# Substitutions in a minibinder against a nuclear transport factor 2 family protein

The target was a nuclear transport factor 2 family protein from Alphaproteobacteria.

Target sequence: MDLLSRIAAELDCVQLVHEYANRLDAYDHDGFMQLWAEDGVLAMLGTEHRGPAAIRRWLEGREQGMICRHLVTNTVIRPETESSASGSCYTLAFRAGQAADSPPGALVNPTFLVSYRDRFMRDGERGWLLARREVVADLVGPDQMRALLLGARATAS

Starting binder sequence: MTEEEDKKFFEVFEELFKIQLRSVNASPEDMAEKAAANFPDSPEIAEFMKKAYIAAVKMASYLL

Folding the sequences together gives this model.
Amino acid sequence: MDLLSRIAAELDCVQLVHEYANRLDAYDHDGFMQLWAEDGVLAMLGTEHRGPAAIRRWLEGREQGMICRHLVTNTVIRPETESSASGSCYTLAFRAGQAADSPPGALVNPTFLVSYRDRFMRDGERGWLLARREVVADLVGPDQMRALLLGARATAS
Amino acid sequence: MTEEEDKKFFEVFEELFKIQLRSVNASPEDMAEKAAANFPDSPEIAEFMKKAYIAAVKMASYLL
């Protein structure tokens, strides 16, 4: 893979990584789906959301009306071939409820520190796309474990 | 649930869910069964744990 092709792949894939977070935080569902390869996979918590319908179902399950920001750091893209690359990054996610939808809201603790491990593919027509994203929570925000349990118990009742 | 049962419920949940949070491929259903197995004398609590565990996986996916 020549130098210019490698540099272009790195830049395009960094854009995918950041646009994932931006479009997720903006609740731009149609734009979010444009980032994915046709057979793309979002994998987390022992579940694989395979293909456009499954990924969109996950995306549409998210609660609307929250201020959400995913801060992406430590992004590394590793081009492999003219049509494949891998990557990794960290994120800190901040999420504030409906009462904070009139900016600026109160600063909250992050929910998780997350590692993403990514695979990218280049389509001849669409350019570089996200083929797979694996999501692992490395750190859990203060009281998030209890908040999850309490919310889940209410739903399970 | 008694106060002691509620405390155990949270501790069992936390122990298993920490494994879930760090895994791409650990089956939520299998993990929910492992969590429920901690309540062999209380079928109602065991069933409630399974339901709560699966709900928590779904809720957590939206926070990541």

All structures and effects were computed by a prediction model, without laboratory measurement.

## 1. Position 24

Our model estimated that tyrosine in place of Val24, in the loop after the binder's first helix, left binding about the same. The ring kept valine's contacts with target Ala43 and Glu134 and its backbone hydrogen bond to target Gly46, and also reached target Val136. The extra bulk brought no clear benefit, so the starting design remained the baseline.

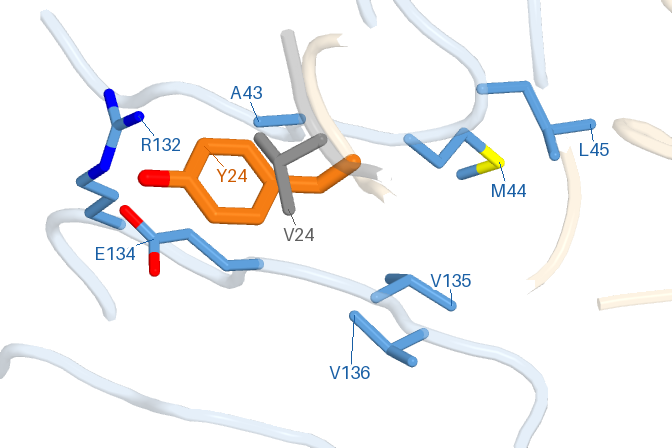
Tyrosine (orange) in place of Val24 (gray), with target residues in blue, including Ala43, Glu134 and Val136. These views use one predicted model apiece and draw its polar contacts as dashes; the description keeps to bonds found in a majority of the models.

## 2. Position 63

The mutant with tryptophan in place of Leu63, at the end of the third helix, was expected to bind much as the baseline did. Both side chains lay against target Arg95, but tryptophan exchanged target Phe112 for Thr111 and Leu148. The trade appeared even and was not kept.

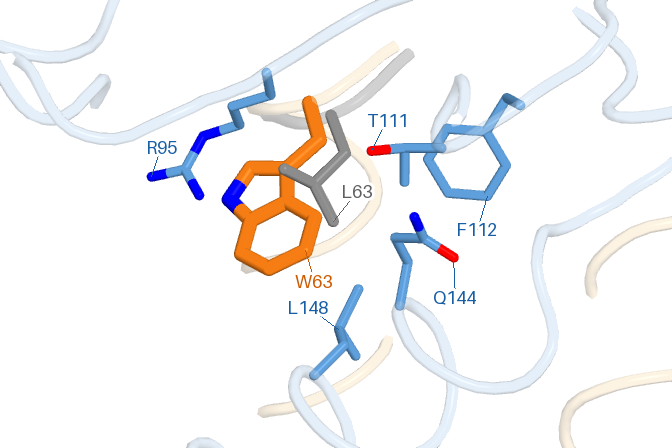
Tryptophan in place of Leu63, with target Arg95, Thr111, Phe112 and Leu148.

## 3. Position 6

According to the structural model, serine in place of Asp6, in the first helix, decreased binding. Aspartate had formed a salt bridge with target Arg153, whereas the short, neutral serine made no lasting contact. Losing the charge pair was the likely cause, and Asp6 was retained.

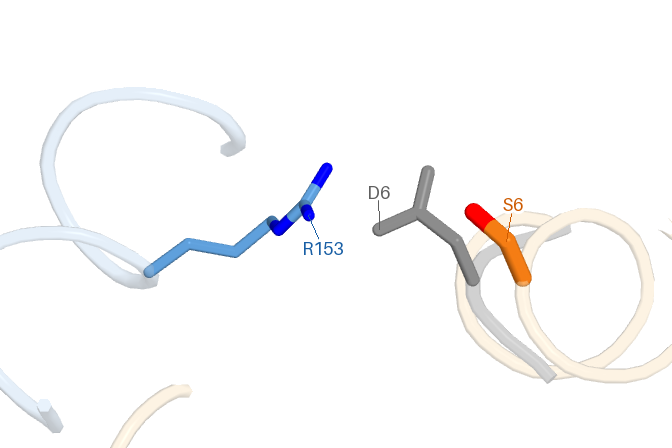
Serine in place of Asp6, with target Arg153.

## 4. Positions 48 and 62

Leucine in place of Phe48, together with phenylalanine in place of Tyr62, was estimated to leave binding essentially unchanged. In the third helix, Leu48 only grazed target Arg153 and Ala156, which the larger ring had covered. Phe62 kept the contacts with target Trp58, Gly61 and Arg62 but lost a backbone hydrogen bond to target Arg95. Neither substitution was adopted.

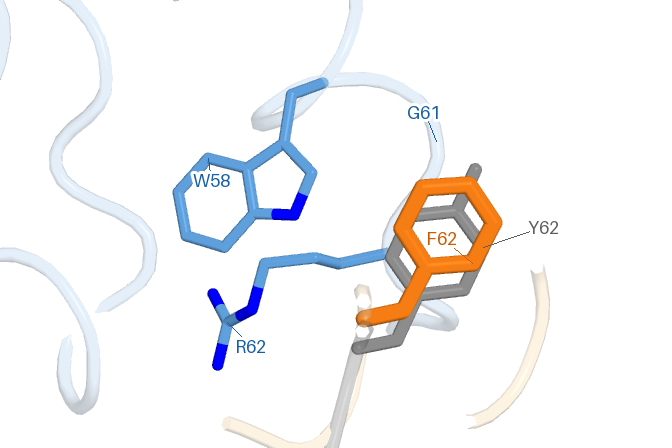
Phenylalanine in place of Tyr62, with target Trp58, Gly61 and Arg62.

## 5. Positions 13 and 21

The mutant with tryptophan in place of Phe13 and proline in place of Leu21 was predicted to bind far less avidly than the baseline, and it could not be placed reliably on the target. In the first helix, Phe13 had rested on target Met145 and Leu149, while Leu21 had touched target Phe112 and Ala137 and formed a backbone hydrogen bond with the latter. Tryptophan may have been too bulky, or proline, which lacks an amide hydrogen, may have distorted the helix. Both were discarded.

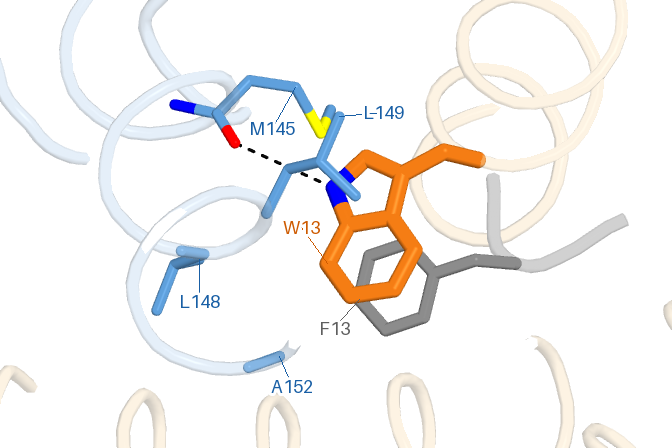
Tryptophan in place of Phe13, with target Met145, Leu148 and Leu149.

## 6. Position 22

According to the structural model, isoleucine in place of Arg22, at the end of the first helix, left binding largely unaffected. Each side chain only brushed target Val136 and Ala137, so a hydrophobic residue apparently found little to bury. Arg22 stayed.

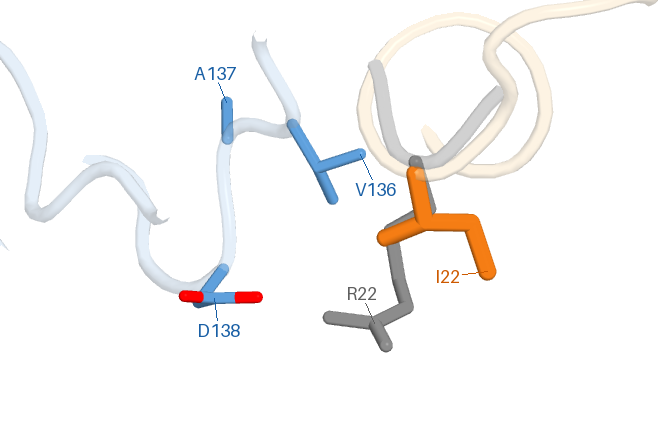
Isoleucine in place of Arg22, with target Val136, Ala137 and Asp138.

## 7. Position 14

Our model estimated that phenylalanine in place of Glu14, in the first helix, diminished binding. The ring touched target Met145 as glutamate had, but the binder's Phe10 and Phe13 lost contact with that methionine. The added ring may have crowded its neighbors, and it was rejected.

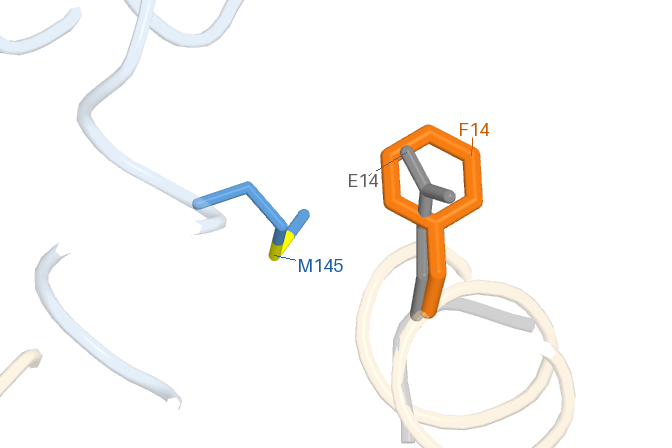
Phenylalanine in place of Glu14, with target Met145.

## 8. Positions 13 and 17

The mutant carrying tyrosine in place of Phe13 and leucine in place of Phe17 was expected to bind less avidly than the baseline. Tyr13 kept target Leu149 but lost Met145, while Leu17 kept target Met145 and added Leu148. A hydroxyl may have suited this nonpolar stretch of target helix poorly, although the two effects could not be separated. The pair was dropped.

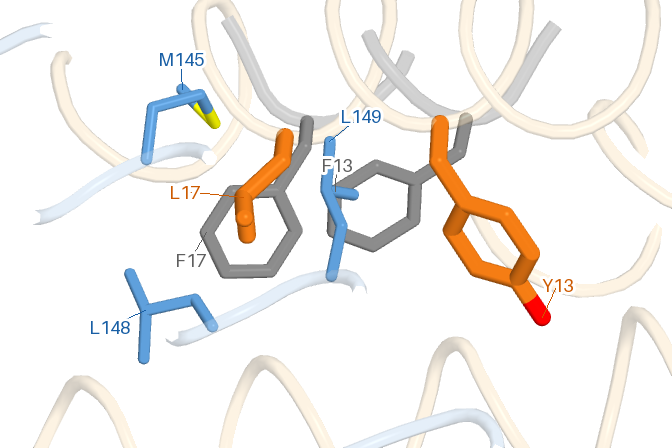
Tyrosine in place of Phe13 and leucine in place of Phe17, with target Met145, Leu148 and Leu149.

## 9. Position 62

According to the structural model, asparagine in place of Tyr62 had little effect on binding. It gave up the ring's contact with target Trp58 but formed hydrogen bonds with target Gly61 and Arg62. An aromatic side chain thus seemed dispensable here, though the baseline kept its tyrosine.

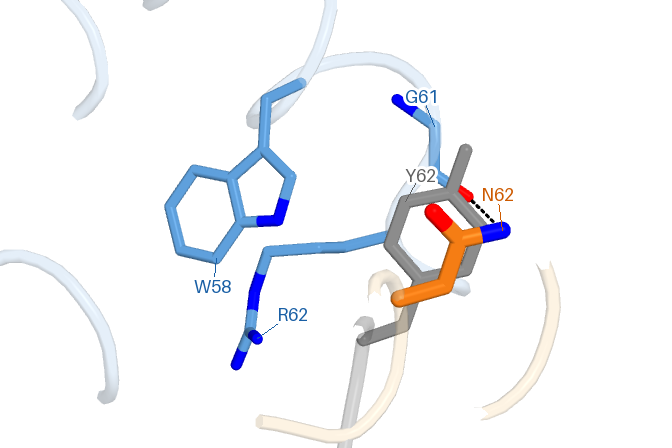
Asparagine in place of Tyr62, with target Trp58, Gly61 and Arg62.

## 10. Position 13

Our model estimated that glycine in place of Phe13 weakened binding. The ring's packing against target Met145 and Leu149 shrank to a marginal contact with Leu149. Glycine probably left a hydrophobic gap and may also have loosened the helix, so Phe13 was retained.

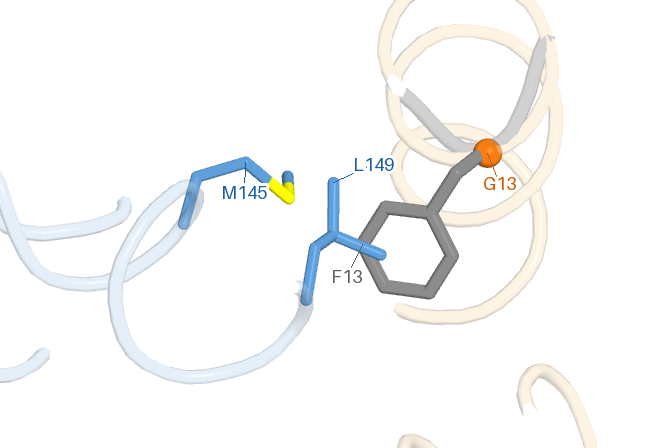
Glycine in place of Phe13, with target Met145 and Leu149.

## 11. Positions 17 and 20

The mutant with tyrosine in place of Phe17 and histidine in place of Gln20, both in the first helix, was predicted to bind far less avidly than the baseline. Tyr17 still touched target Met145, and His20 preserved glutamine's packing and hydrogen bond with target Leu45. The few contacts lost elsewhere also vanished in harmless variants, so the contacts did not explain the drop. Neither substitution was kept.

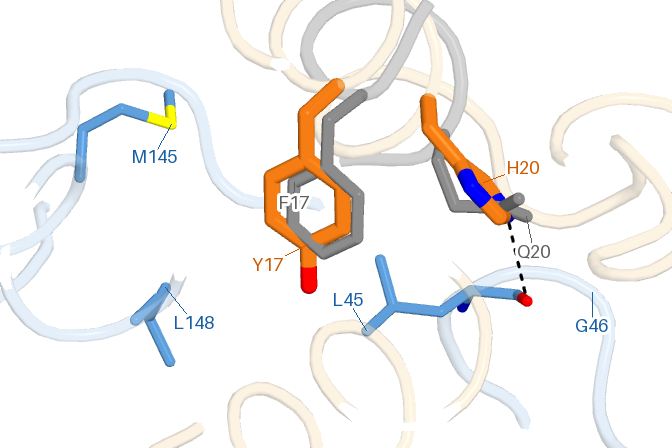
Tyrosine in place of Phe17 and histidine in place of Gln20, with target Leu45, Gly46, Met145 and Leu148.

## 12. Position 9

According to the structural model, tyrosine in place of Phe9, in the first helix, left binding about the same. Phenylalanine had lain against target Leu149 and Arg153, whereas tyrosine scarcely reached Arg153. The binder's Phe10 gained contact with that arginine, perhaps compensating. The baseline was unchanged.

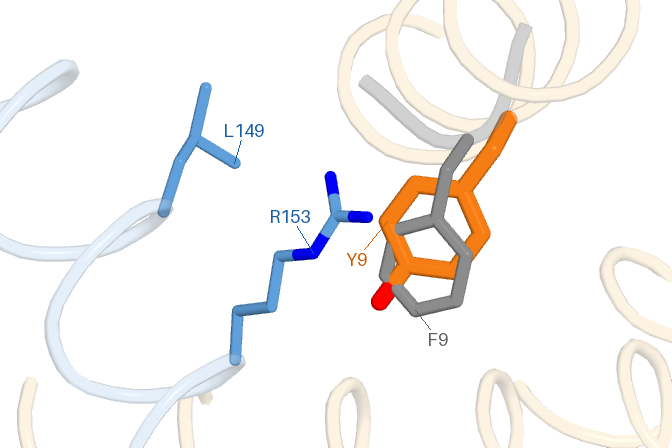
Tyrosine in place of Phe9, with target Leu149 and Arg153.

## 13. Position 57

Our model estimated that phenylalanine in place of Val57, in the third helix, diminished binding. The ring kept target Leu45 and reached Thr47, but the binder's Gln20 no longer packed against target Leu45, and its Val24 lost target Ala43 and the hydrogen bond to Gly46. The bulk probably disturbed the fit around this target loop, and valine was retained.

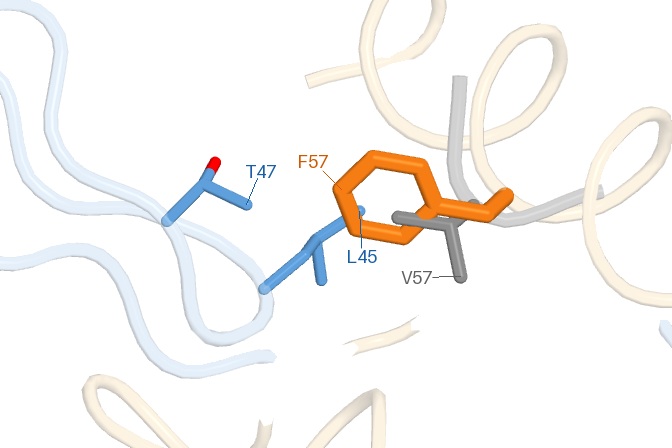
Phenylalanine in place of Val57, with target Leu45 and Thr47.

## 14. Position 24

The mutant with arginine in place of Val24 was expected to bind about as well as the baseline. Arginine formed a salt bridge with target Glu134 but approached the like charge of target Arg117 and lost valine's contacts with target Ala43 and Gly46. Gains and losses may have canceled, and it was not adopted.

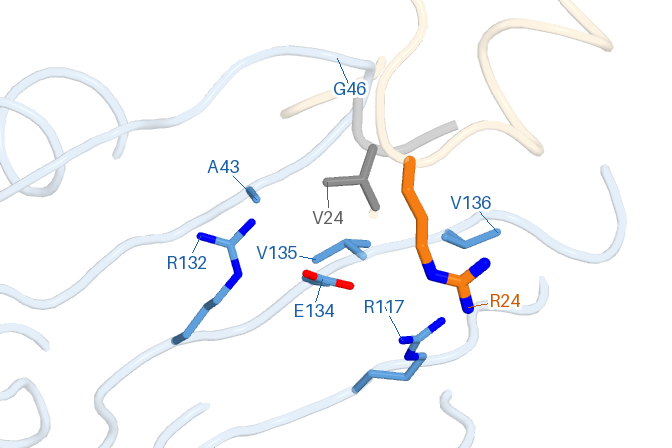
Arginine in place of Val24, with target Ala43, Gly46, Arg117 and Glu134.

## 15. Position 55

According to the structural model, isoleucine in place of Ala55, in the third helix, increased binding. It kept alanine's contacts with target Ala152 and Thr155 and extended to Ala156, whose backbone also gained a hydrogen bond from the binder's Lys51. The small residues on this face of the target helix probably left room for a larger hydrophobic partner. This design became the baseline.

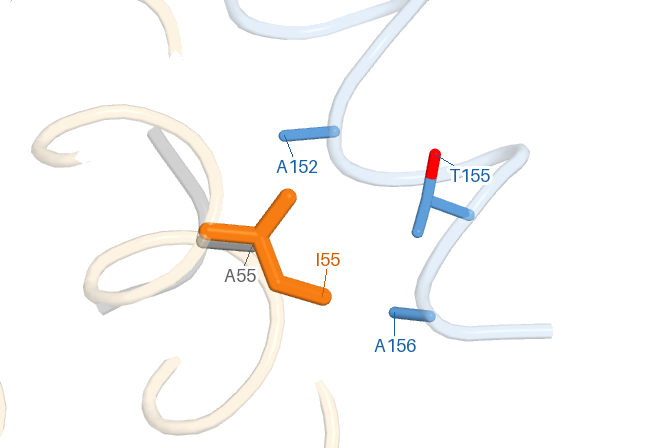
Isoleucine in place of Ala55, with target Ala152, Thr155 and Ala156.

## 16. Position 62

Our model estimated that glycine in place of Tyr62 did not appreciably change binding. Packing against target Trp58, Gly61 and Arg62 gave way to a backbone hydrogen bond with that arginine. As with asparagine, the result suggested that the ring contributed little. The Ile55 baseline stood.

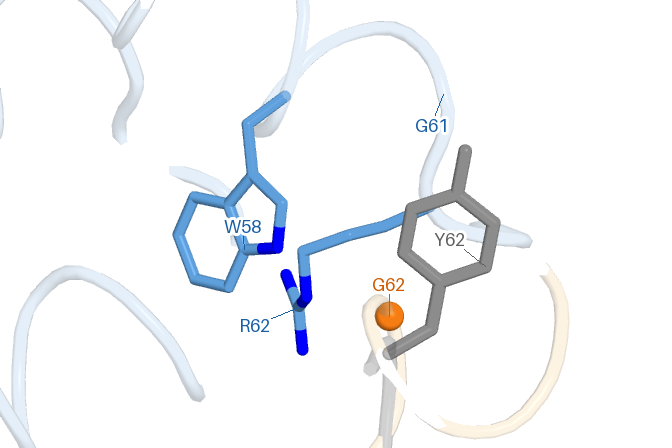
Glycine in place of Tyr62, with target Trp58, Gly61 and Arg62.

## 17. Positions 52 and 56

The mutant with serine in place of Ala52 and leucine in place of Ala56, both in the third helix, was predicted to bind more avidly than the baseline. Ser52 touched target Ala152 and Arg153 more lightly than alanine had. Leu56 packed against target Leu148, Leu149 and Ala152, a patch that Ala56 had hardly reached. Filling that nonpolar space was a plausible explanation, but neither substitution was tested alone. Both joined Ile55 in the new baseline.

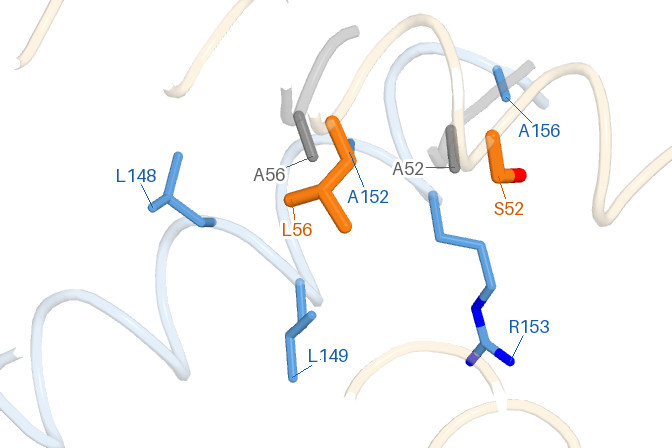
Serine in place of Ala52 and leucine in place of Ala56, with target Leu148, Leu149, Ala152 and Arg153.

## 18. Position 22

According to the structural model, lysine in place of Arg22 decreased binding. In this baseline Arg22 formed a salt bridge with target Asp138, whereas the shorter lysine merely skimmed target Val136 and Ala137. The bridge had been absent in step 6, which may explain why isoleucine was tolerated then. Arginine was retained.

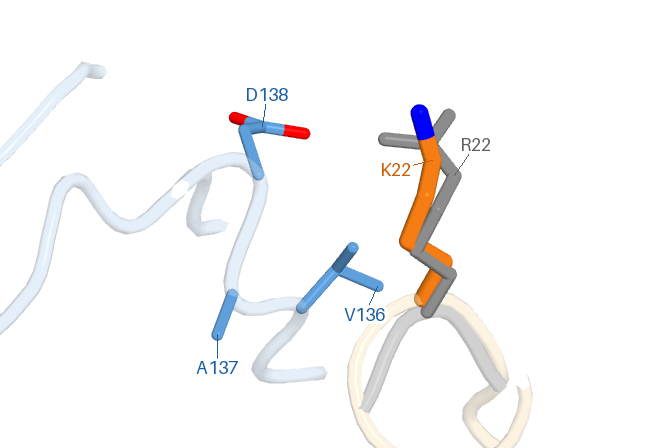
Lysine in place of Arg22, with target Val136, Ala137 and Asp138.

## 19. Positions 18 and 56

Our model estimated that threonine in place of Lys18, combined with lysine in place of Leu56, greatly diminished binding. In the first helix, Thr18 nearly lost the contact that lysine had made with target Met145. Lys56 kept target Leu148 and Ala152 but exchanged Leu149 for Gly151, bringing a charge to a nonpolar patch. Either could have contributed, and both were rejected.

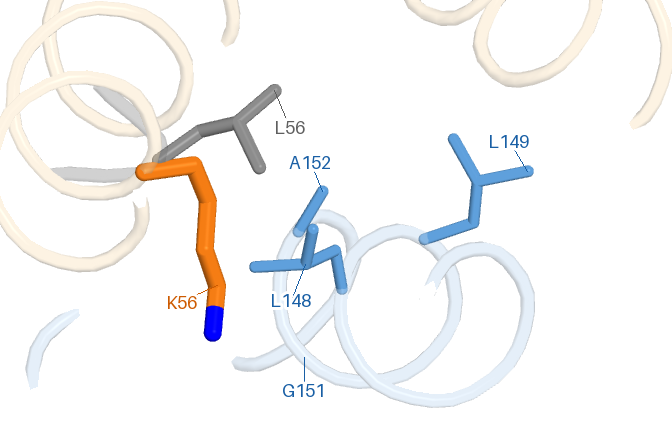
Lysine in place of Leu56, with target Leu148, Leu149, Gly151 and Ala152.

## Final design

The best design came from step 17 and differed from the start by Ser52, Ile55 and Leu56. It was predicted to bind far better than the starting design, with a confidently modelled interface.

Final binder sequence: MTEEEDKKFFEVFEELFKIQLRSVNASPEDMAEKAAANFPDSPEIAEFMKKSYIILVKMASYLL

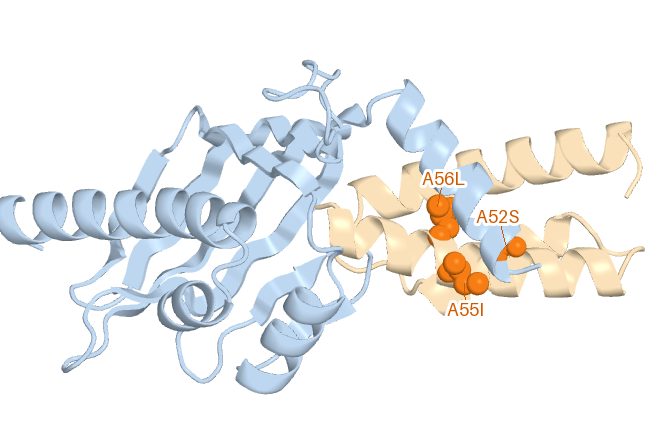
The final complex, with the target in pale blue, the binder in pale orange and the side chains that differ from the start as orange spheres.

## What the predictions favored

The predictions favored hydrophobic coverage of the target helix from Met145 to Ala156. The binder's Phe10, Phe13 and Phe17 covered it from the first helix, and Ile55 and Leu56 from the third. Isoleucine outperformed alanine at position 55, while the support for leucine at 56 came only from paired substitutions. Two salt bridges complemented this packing: binder Asp6 with target Arg153 and, in the final design, binder Arg22 with target Asp138.

Around target Leu45, the model preferred compact valine to phenylalanine at binder position 57, with Gln20 supplying a hydrogen bond. The binder's Leu64 sat among target Met44, Leu45, Phe112 and Val135 but was never varied. Binder positions 9, 24, 62 and 63 tolerated the alternatives tried.

The predictions disfavored removing the charge at binder position 6 or the ring at 13, adding aromatic bulk at 14 or 57, and exchanging Arg22 for lysine. The largest predicted losses came from the pairs Trp13 with Pro21, Tyr17 with His20, and Thr18 with Lys56, so these combinations are best avoided, although no single member was shown to be responsible.